# Mutating a minibinder against a BPSL0067 family protein

The target is a BPSL0067 family protein from Pseudoduganella aquatica.

Target sequence: MPYTYSKVDDLQKTDMVGSHQCVALVQVYAGAPSTLAWRKGDDVVGNAAIKKGTAIATFIDAKYPNRSTGNHAAFYLKDGVGGIYIMDQWKTKPGGKVSSRFIPRLGKHKKGRFIRPSNNADAYSIIE

Starting binder: NEELERLKKIQEELAKLNDRSIDEMYGFIDKQNFSKEEKEELKETFGAFFTRMEDLLEVMEDLIVEME

Predicted complex (target, then binder):
């Protein structure tokens, strides 16, 4: 069951929440559980059923990684040309606020893993 | 592959160091008797450095994947 926050547009330029890590945003506003409980849902790109404000993340082997880099979580906003728009935070985000941004589709390496997954629309799936 | 495993360990250690350094720097700034505006300007300046480090760590991930 996806985690959603219908008022996601109201988050634009608001103060960051929790630890200011990316995961805290979806945990605070959409009630997403501990990342250990997250399961990989459907892919975001090409998903006609996804709703604005759905919590999304990068996954490796269907789990949110226990790593210090290369993983990210955000709210889905909408499709764009060659990518998606998301609402997110991270500790050092320019401007110091929750804000929207576009992330492009970057595809995969020859070895089949996503290129720079945190900034790659192709790497995102729904959190369930 | 010993070289690849060493590179992965170095990347993880750099990422942990960067994250801890963010917390220590922003904590230090918050403790100073500066105006709100001065604190925000300092965090923006140092934040740009830490964000650049995060970007470089993802580039390093690309290289690691190419070596696998």
């Amino acid at each position: 069951m996806p985690y959603t926050y219908s008022k996601v547009d109201d988050l634009q330029k608001t103060d960051m929440v929790g630890s200011h890590q990316c995961v805290a945003l979806v945990q605070v506003y959409a009630g997403a559980p501990s990342t250990l409980a997250w399961r990989k849902g459907d892919d975001v790109v090409g998903n006609a059923a996804i709703k604005k404000g759905t919590a999304i993340a990068t996954f490796i082997d269907a789990k949110y990684p226990n790593r210090s880099t290369g993983n990210h979580a955000a709210f889905y906003l909408k499709d764009g040309v060659g990518g998606i728009y998301i609402m997110d935070q991270w500790k050092t985000k320019p401007g110091g606020k929750v804000s929207s941004r576009f992330i492009p589709r970057l595809g995969k390496h020859k070895k089949g893993r996503f290129i720079r997954p945190s900034n790659n629309a192709d790497a995102y799936s729904i959190i369930e | 592959n010993e070289e690849l495993e060493r590179l992965k360990k170095i990347q993880e250690e750099l990422a942990k160091l960067n994250d801890r350094s963010i917390d220590e720097m922003y904590g230090f700034i918050d403790k100073q008797n500066f105006s709100k505006e001065e604190k925000e300007e300092l965090k923006e300046t140092f934040g740009a450095f830490f964000t650049r480090m995060e970007d470089l760590l993802e580039v390093m991930e690309d290289l690691i994947v190419e070596m696998e």

All structures and binding effects here, however believable, are computed rather than measured.

## E54G

What happens when E54, in the binder's second helix, becomes glycine?

Result: The mutant ranks higher and becomes the working design. E54 only grazes the target's T69, W90 and T92, and G54 makes no lasting contact. Elsewhere, binder Q11 and E61 gain hydrogen bonds to target T69, and binder D62 packs against target I115. Removing a long, little-used side chain may let the helices settle closer.

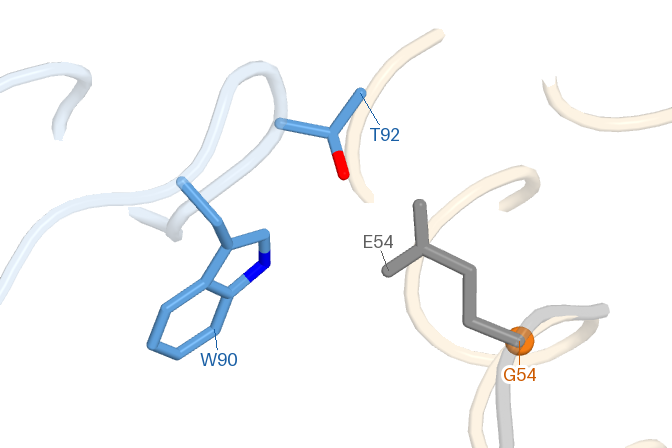
E54G near target W90 and T92, with the old side chain gray, the new one orange and target residues blue. Throughout, dashed lines are the polar contacts of just the one model drawn; the text counts only contacts that most of the models share.

## Q11R, G47L and D62Q

How does the binder respond to Q11R in helix 1 with G47L and D62Q in helix 2?

Result: It ranks far lower, with no reliable placement on the target. In the working design, Q11 hydrogen-bonds to target T69 and G47 skims target T92. D62 hydrogen-bonds to the target's H109 and R116 backbone and forms a salt bridge with R116. Glutamine cannot supply that charge, although any of these mutations could be responsible.

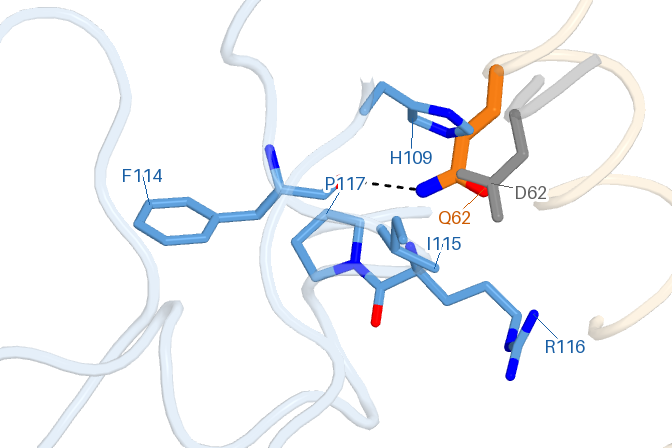
D62Q beside target H109, I115 and R116.

## A15Y, G47N and D62Q

What if D62Q comes with A15Y in helix 1 and G47N in helix 2?

Result: This mutant also falls far lower, and its position is uncertain. Binder A15 rests against target S68, where tyrosine may not fit. Both this mutant and the last neutralize D62 and add a side chain at 47, so neither shared change can be blamed alone.

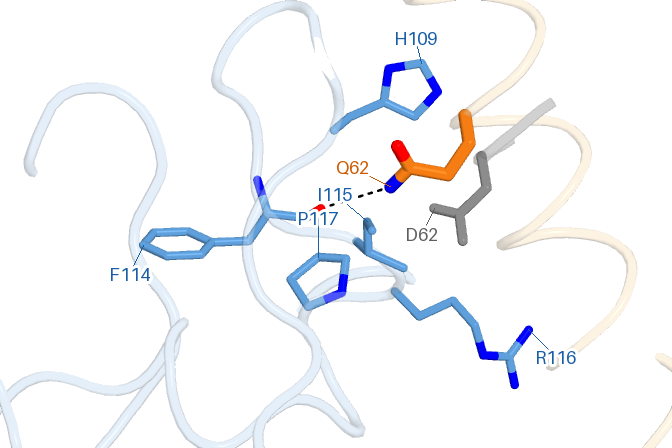
D62Q with target residues H109 and F114 to P117.

## L57K

What does lysine do at position 57 of helix 2?

Result: The mutant ranks far lower, and no dependable complex emerges. L57 hardly reaches target T69, so lost contact explains little. The leucine may support packing between the binder's helices, or lysine's charge may be unwelcome near a target rich in basic residues.

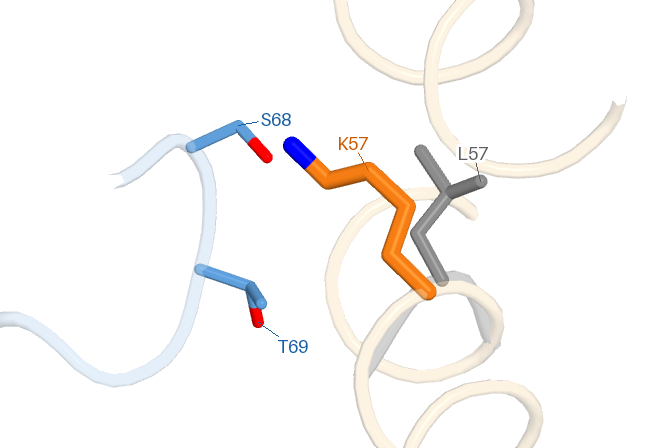
L57K near target S68 and T69.

## E68K

What follows from reversing the charge of the binder's last residue?

Result: The ranking is about level, and the mutation is not kept. Either residue hydrogen-bonds to target K111 through its own backbone, which probably explains the tolerance. Binder F50 and D62 lose packing on target T92 and I115, respectively, without evident cost.

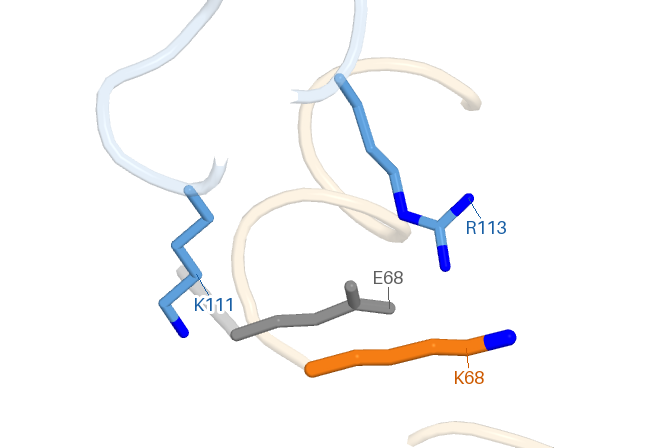
E68K beside target K111 and R113.

## D23V, F50L and E58D

How do D23V in helix 1 and F50L and E58D in helix 2 fare together?

Result: They rank far lower, leaving the binding arrangement unresolved. Valine cannot replace D23's salt bridge to target K91, and leucine is smaller than F50, which packs on target T92. Aspartate keeps E58's charge but may not reach its hydrogen-bond partners, target S118 and N119. These effects cannot be separated.

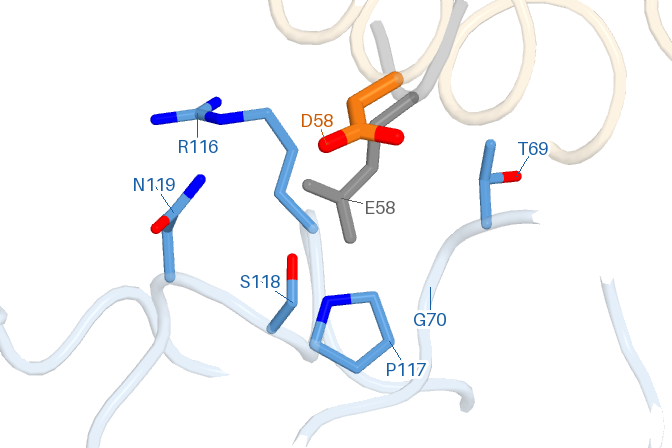
E58D among target T69, G70 and R116 to N119.

## E40R

Does swapping an acid for a base at position 40 of helix 2 matter?

Result: The mutant ranks about the same, so E40 stays. Neither side chain holds a persistent target contact here, which fits the indifference to charge. Binder E68 gains a salt bridge to target R113, with no clear benefit.

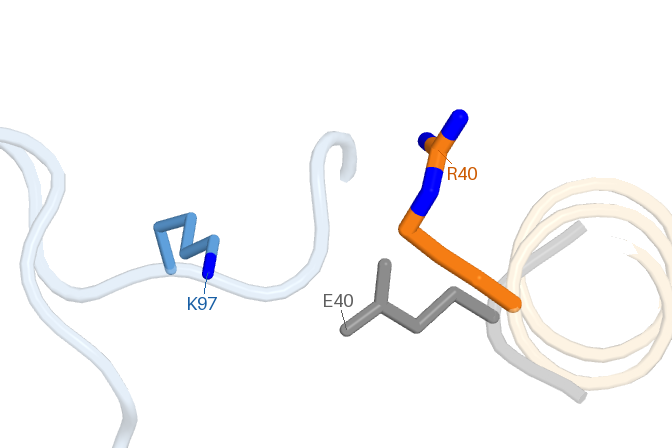
E40R near target K97.

## E44N and E66N

What happens when two glutamates in helix 2 become asparagines?

Result: The pair ranks higher and is carried forward. N44 keeps the hydrogen bond to the backbone of target G95 but gives up packing on target P94. N66 packs on target H109 as E66 does, while binder E58 loses its hydrogen bond to target N119. A shorter amide evidently suffices at 44, but these contacts do not explain the gain.

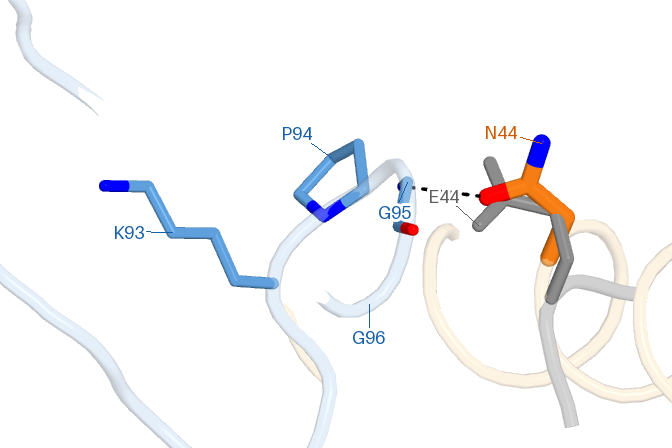
E44N beside the target loop from K93 to G96.

## T51D, E61G and N66E

What is the effect of T51D and E61G in helix 2, with glutamate restored at 66?

Result: The mutant ranks higher and is the new working design. D51 keeps the side-chain hydrogen bonds to target W90 and T92, shifts its packing from W90 to T92, and drops the bond to T92's backbone. Carboxylate is a good acceptor, and nearby target lysines may favor its charge.

G61 gives up a salt bridge to target R67 and a hydrogen bond to T69, so those are dispensable here. E66 still packs on target H109. Binder A15 now packs on target T69, while binder Q11 and F50 lose their holds on T69 and T92. No single mutation can take the credit.

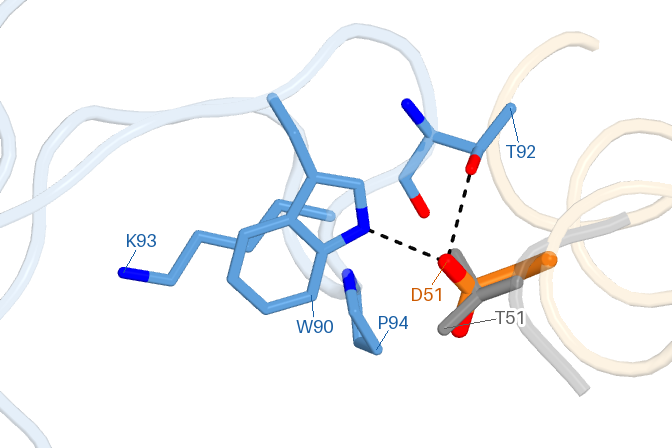
T51D with target W90, T92, K93 and P94.

## D51W, D55M and V59F

How does helix 2 respond to three hydrophobic substitutions?

Result: The ranking drops far lower. W51 packs on target W90 and P94 but loses the hydrogen bonds to W90 and T92. M55 loses D55's faint contact with target N119, and F59, like valine, only brushes target R116. Binder E58, D62 and E66 each lose some packing, suggesting that the added bulk shifts the helix.

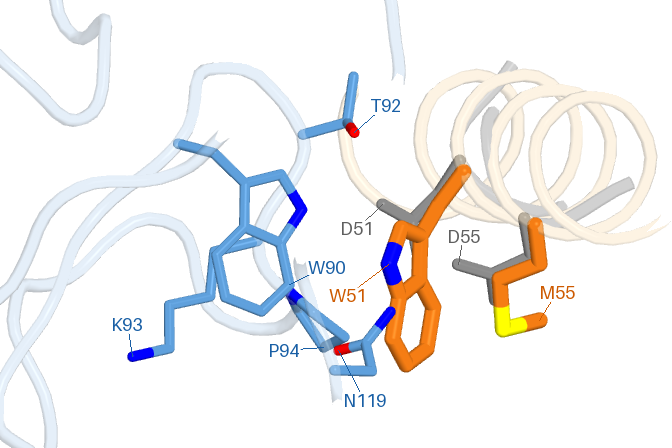
D51W and D55M near target W90, T92, P94 and N119.

## D19F and I22M

What do phenylalanine at 19 and methionine at 22 do in helix 1?

Result: The mutant ranks far lower and cannot be placed with confidence. Binder D19 forms a salt bridge with target K91, while binder I22 packs on K91 and T92. Phenylalanine removes the complementary charge, and flexible methionine may pack differently from branched isoleucine. Either could contribute.

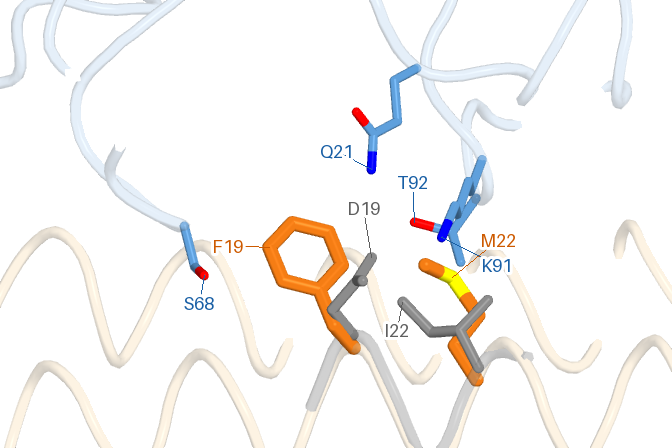
D19F and I22M, laid onto the earlier design's pose, near target S68, K91 and T92.

## E66D and E68Q

What comes of two conservative mutations at the binder's C-terminal end?

Result: Together they rank far lower. D66 still packs on target H109, and both new residues make backbone hydrogen bonds to target K111. Binder Q11 regains its bond to target T69, but binder A15, E58 and D62 lose packing on target T69, S118 and I115, respectively. A wider shift is possible, though the local contacts do not explain so large a drop.

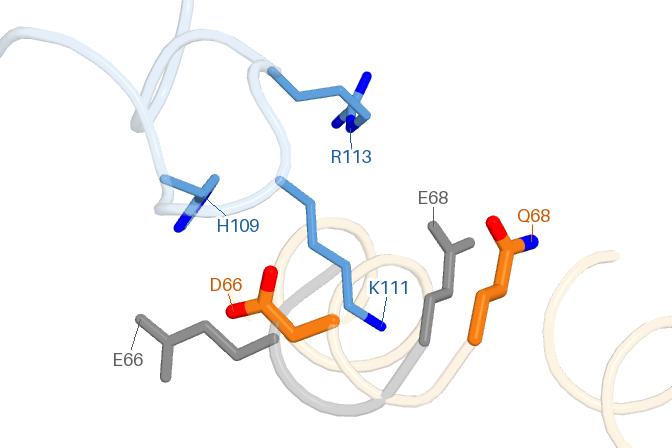
E66D and E68Q beside target H109, K111 and R113.

## Q11H, E12K and Y26F

How does this trio of helix 1 mutations compare with the working design?

Result: It ranks far lower. All three positions move into closer contact: H11 packs on target S68 and T69, K12 grazes S68, and F26 packs on target T92. Binder E58, however, trades packing on target G70 and S118 for packing on T69 and a hydrogen bond to G70's backbone. Extra contact at mutated positions does not guarantee stronger predicted binding.

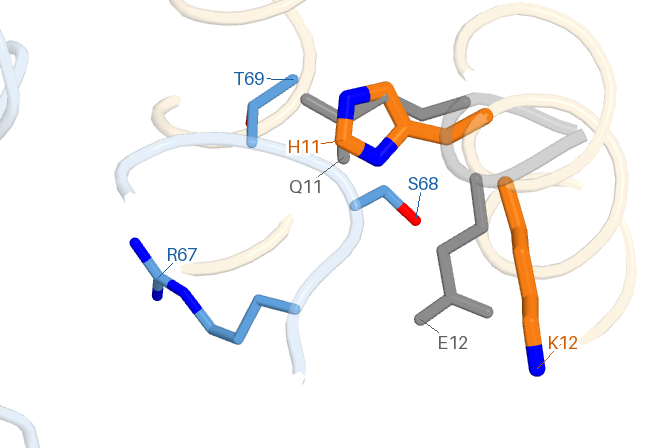
Q11H and E12K near target R67, S68 and T69.

## Q11H

What does histidine at 11 do by itself?

Result: The mutant ranks lower. Q11 lightly touches target R67 and T69, whereas H11 brushes only T69. That small difference hardly explains the decline, and Q11H alone does not reproduce the previous mutant's large drop.

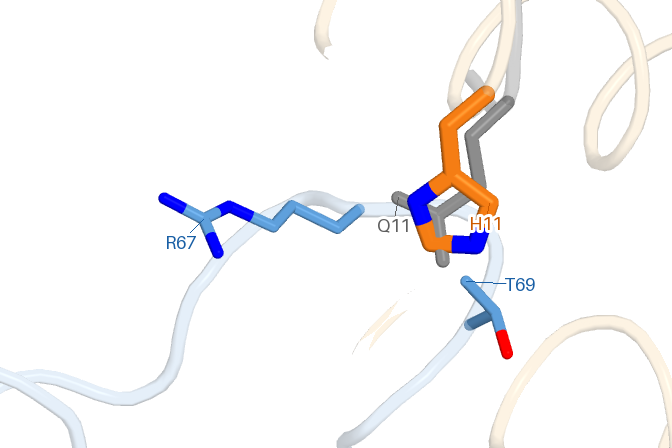
Q11H beside target R67 and T69.

## D51A and E66L

What happens when alanine and leucine replace two acids in helix 2?

Result: A far lower ranking follows, with no trustworthy model of the complex. Alanine cannot make D51's side-chain hydrogen bonds to target W90 and T92, and leucine puts a nonpolar group where E66 meets target H109. The loss at 51 is a plausible cause, but is not isolated.

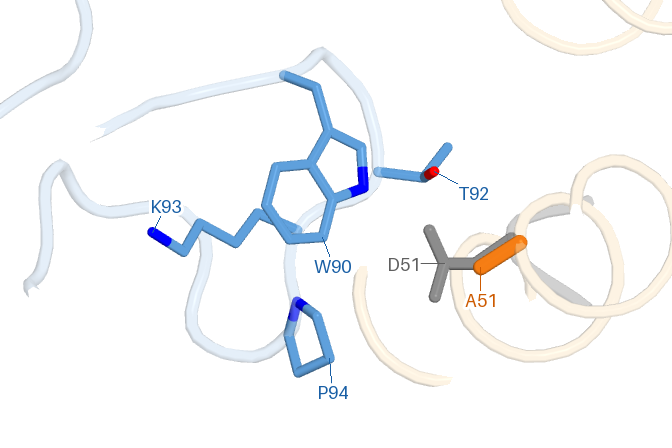
D51A with target W90, T92, K93 and P94.

## Y26T and D55H

How do Y26T in helix 1 and D55H in helix 2 affect the design?

Result: The pair ranks lower. The shorter T26 loses tyrosine's light contact with target K91 and T92, while H55 skims target N119 as aspartate does. Binder E58 loses packing on target G70, P117 and S118, so these peripheral positions may influence how helix 2 sits.

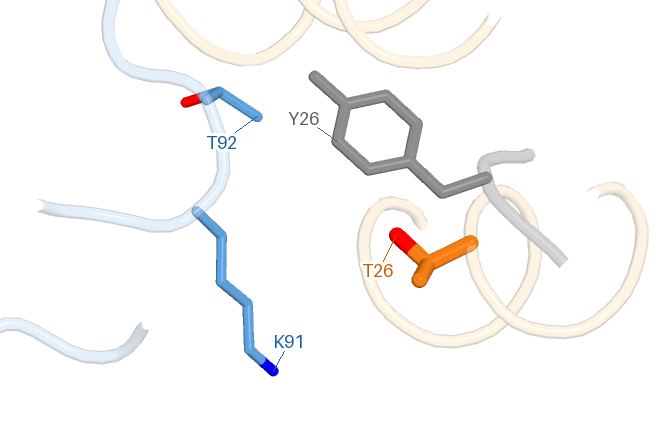
Y26T near target K91 and T92.

## Q11H and D51Y

What if Q11H is paired with tyrosine at 51?

Result: This combination ranks far lower, and its docking is uncertain. Q11H alone costs less, which points to D51Y as an added burden. A large ring probably cannot reproduce aspartate's compact hydrogen bonding to target W90 and T92.

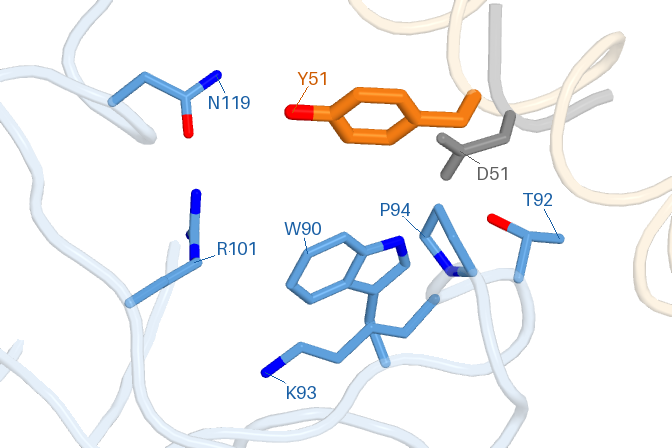
D51Y near target W90, T92, P94, R101 and N119.

## E12K, T45I and E66N

What is the outcome of E12K in helix 1 with T45I and E66N in helix 2?

Result: The mutant lands far lower. K12 grazes target S68, position 45 remains out of steady contact, and N66 hydrogen-bonds to target H109 in place of packing. Binder E68 gains a salt bridge to target R113, A15 loses target T69, and E58's packing moves from target G70 and P117 to T69. Since N66 appears in an earlier improvement, E12K, common to two large drops, is a stronger suspect, though it is never tested alone.

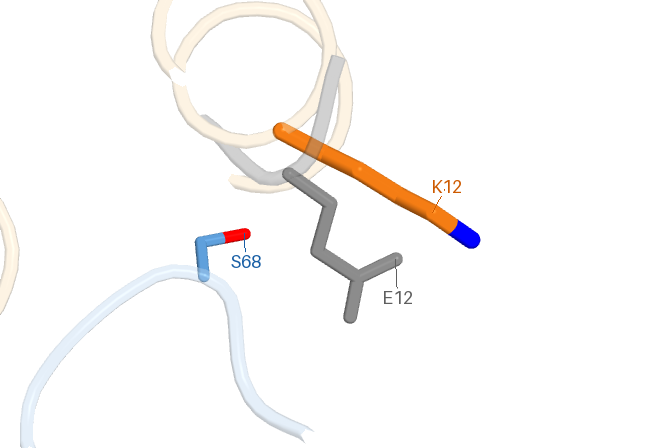
E12K beside target S68.

## Q11H and F49P

What happens when Q11H comes with proline at position 49 of helix 2?

Result: The mutant ranks higher, and both mutations are kept. H11 now packs on target T69, while neither F49 nor P49 steadily contacts the target. Binder A15 loses packing on T69, and binder E58 on target G70 and P117. Because Q11H alone ranks lower, F49P makes the difference in this pairing. Proline may bend the helix and adjust the fit, but the contacts do not establish why it helps.

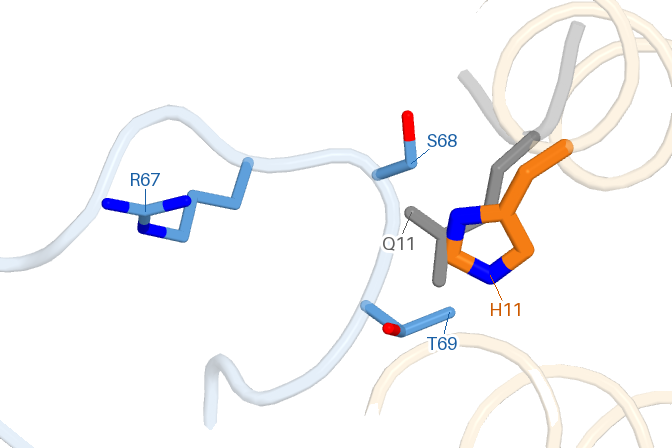
Q11H with target R67, S68 and T69.

## The final design

The last mutant is the best overall. It ranks far higher than the start and has a confidently predicted interface, carrying Q11H, E44N, F49P, T51D, E54G and E61G.

Final sequence: NEELERLKKIHEELAKLNDRSIDEMYGFIDKQNFSKEEKEELKNTFGAPFDRMGDLLEVMGDLIVEME

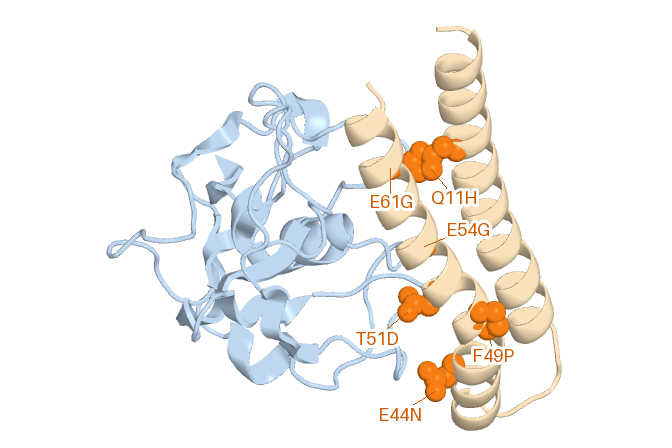
The whole final complex, with the target pale blue, the binder pale orange and side chains that differ from the start as orange spheres.

## What this target wants from a binder

The predictions favor acidic and polar side chains directed at the target's loops. Binder D19 and D23 pair with target K91, with I22 and Y26 packing nearby on T92. Position 51 suits a small hydrogen-bonding residue, aspartate or threonine, for target W90 and T92, and N44 reaches the backbone of target G95. Binder E58 bonds to target S118 and N119, while D62 engages H109 and R116.

Near the end of the chain, binder V65 and E66 pack on target H109, and the backbone of residue 68 holds target K111 even when its charge is reversed. Binder A15 and H11 lie against target S68 and T69, although histidine improves the ranking only alongside P49. Glycine is favored at 54 and tolerated at 61.

The predictions argue against lysine at 57 and, less certainly, at 12. They also disfavor mutants that put alanine or aromatic rings at 51, neutralize D19, D23 or D62, or shorten E58. Most of those warnings come from combined mutations, so they are firmer about the combination than about any one position.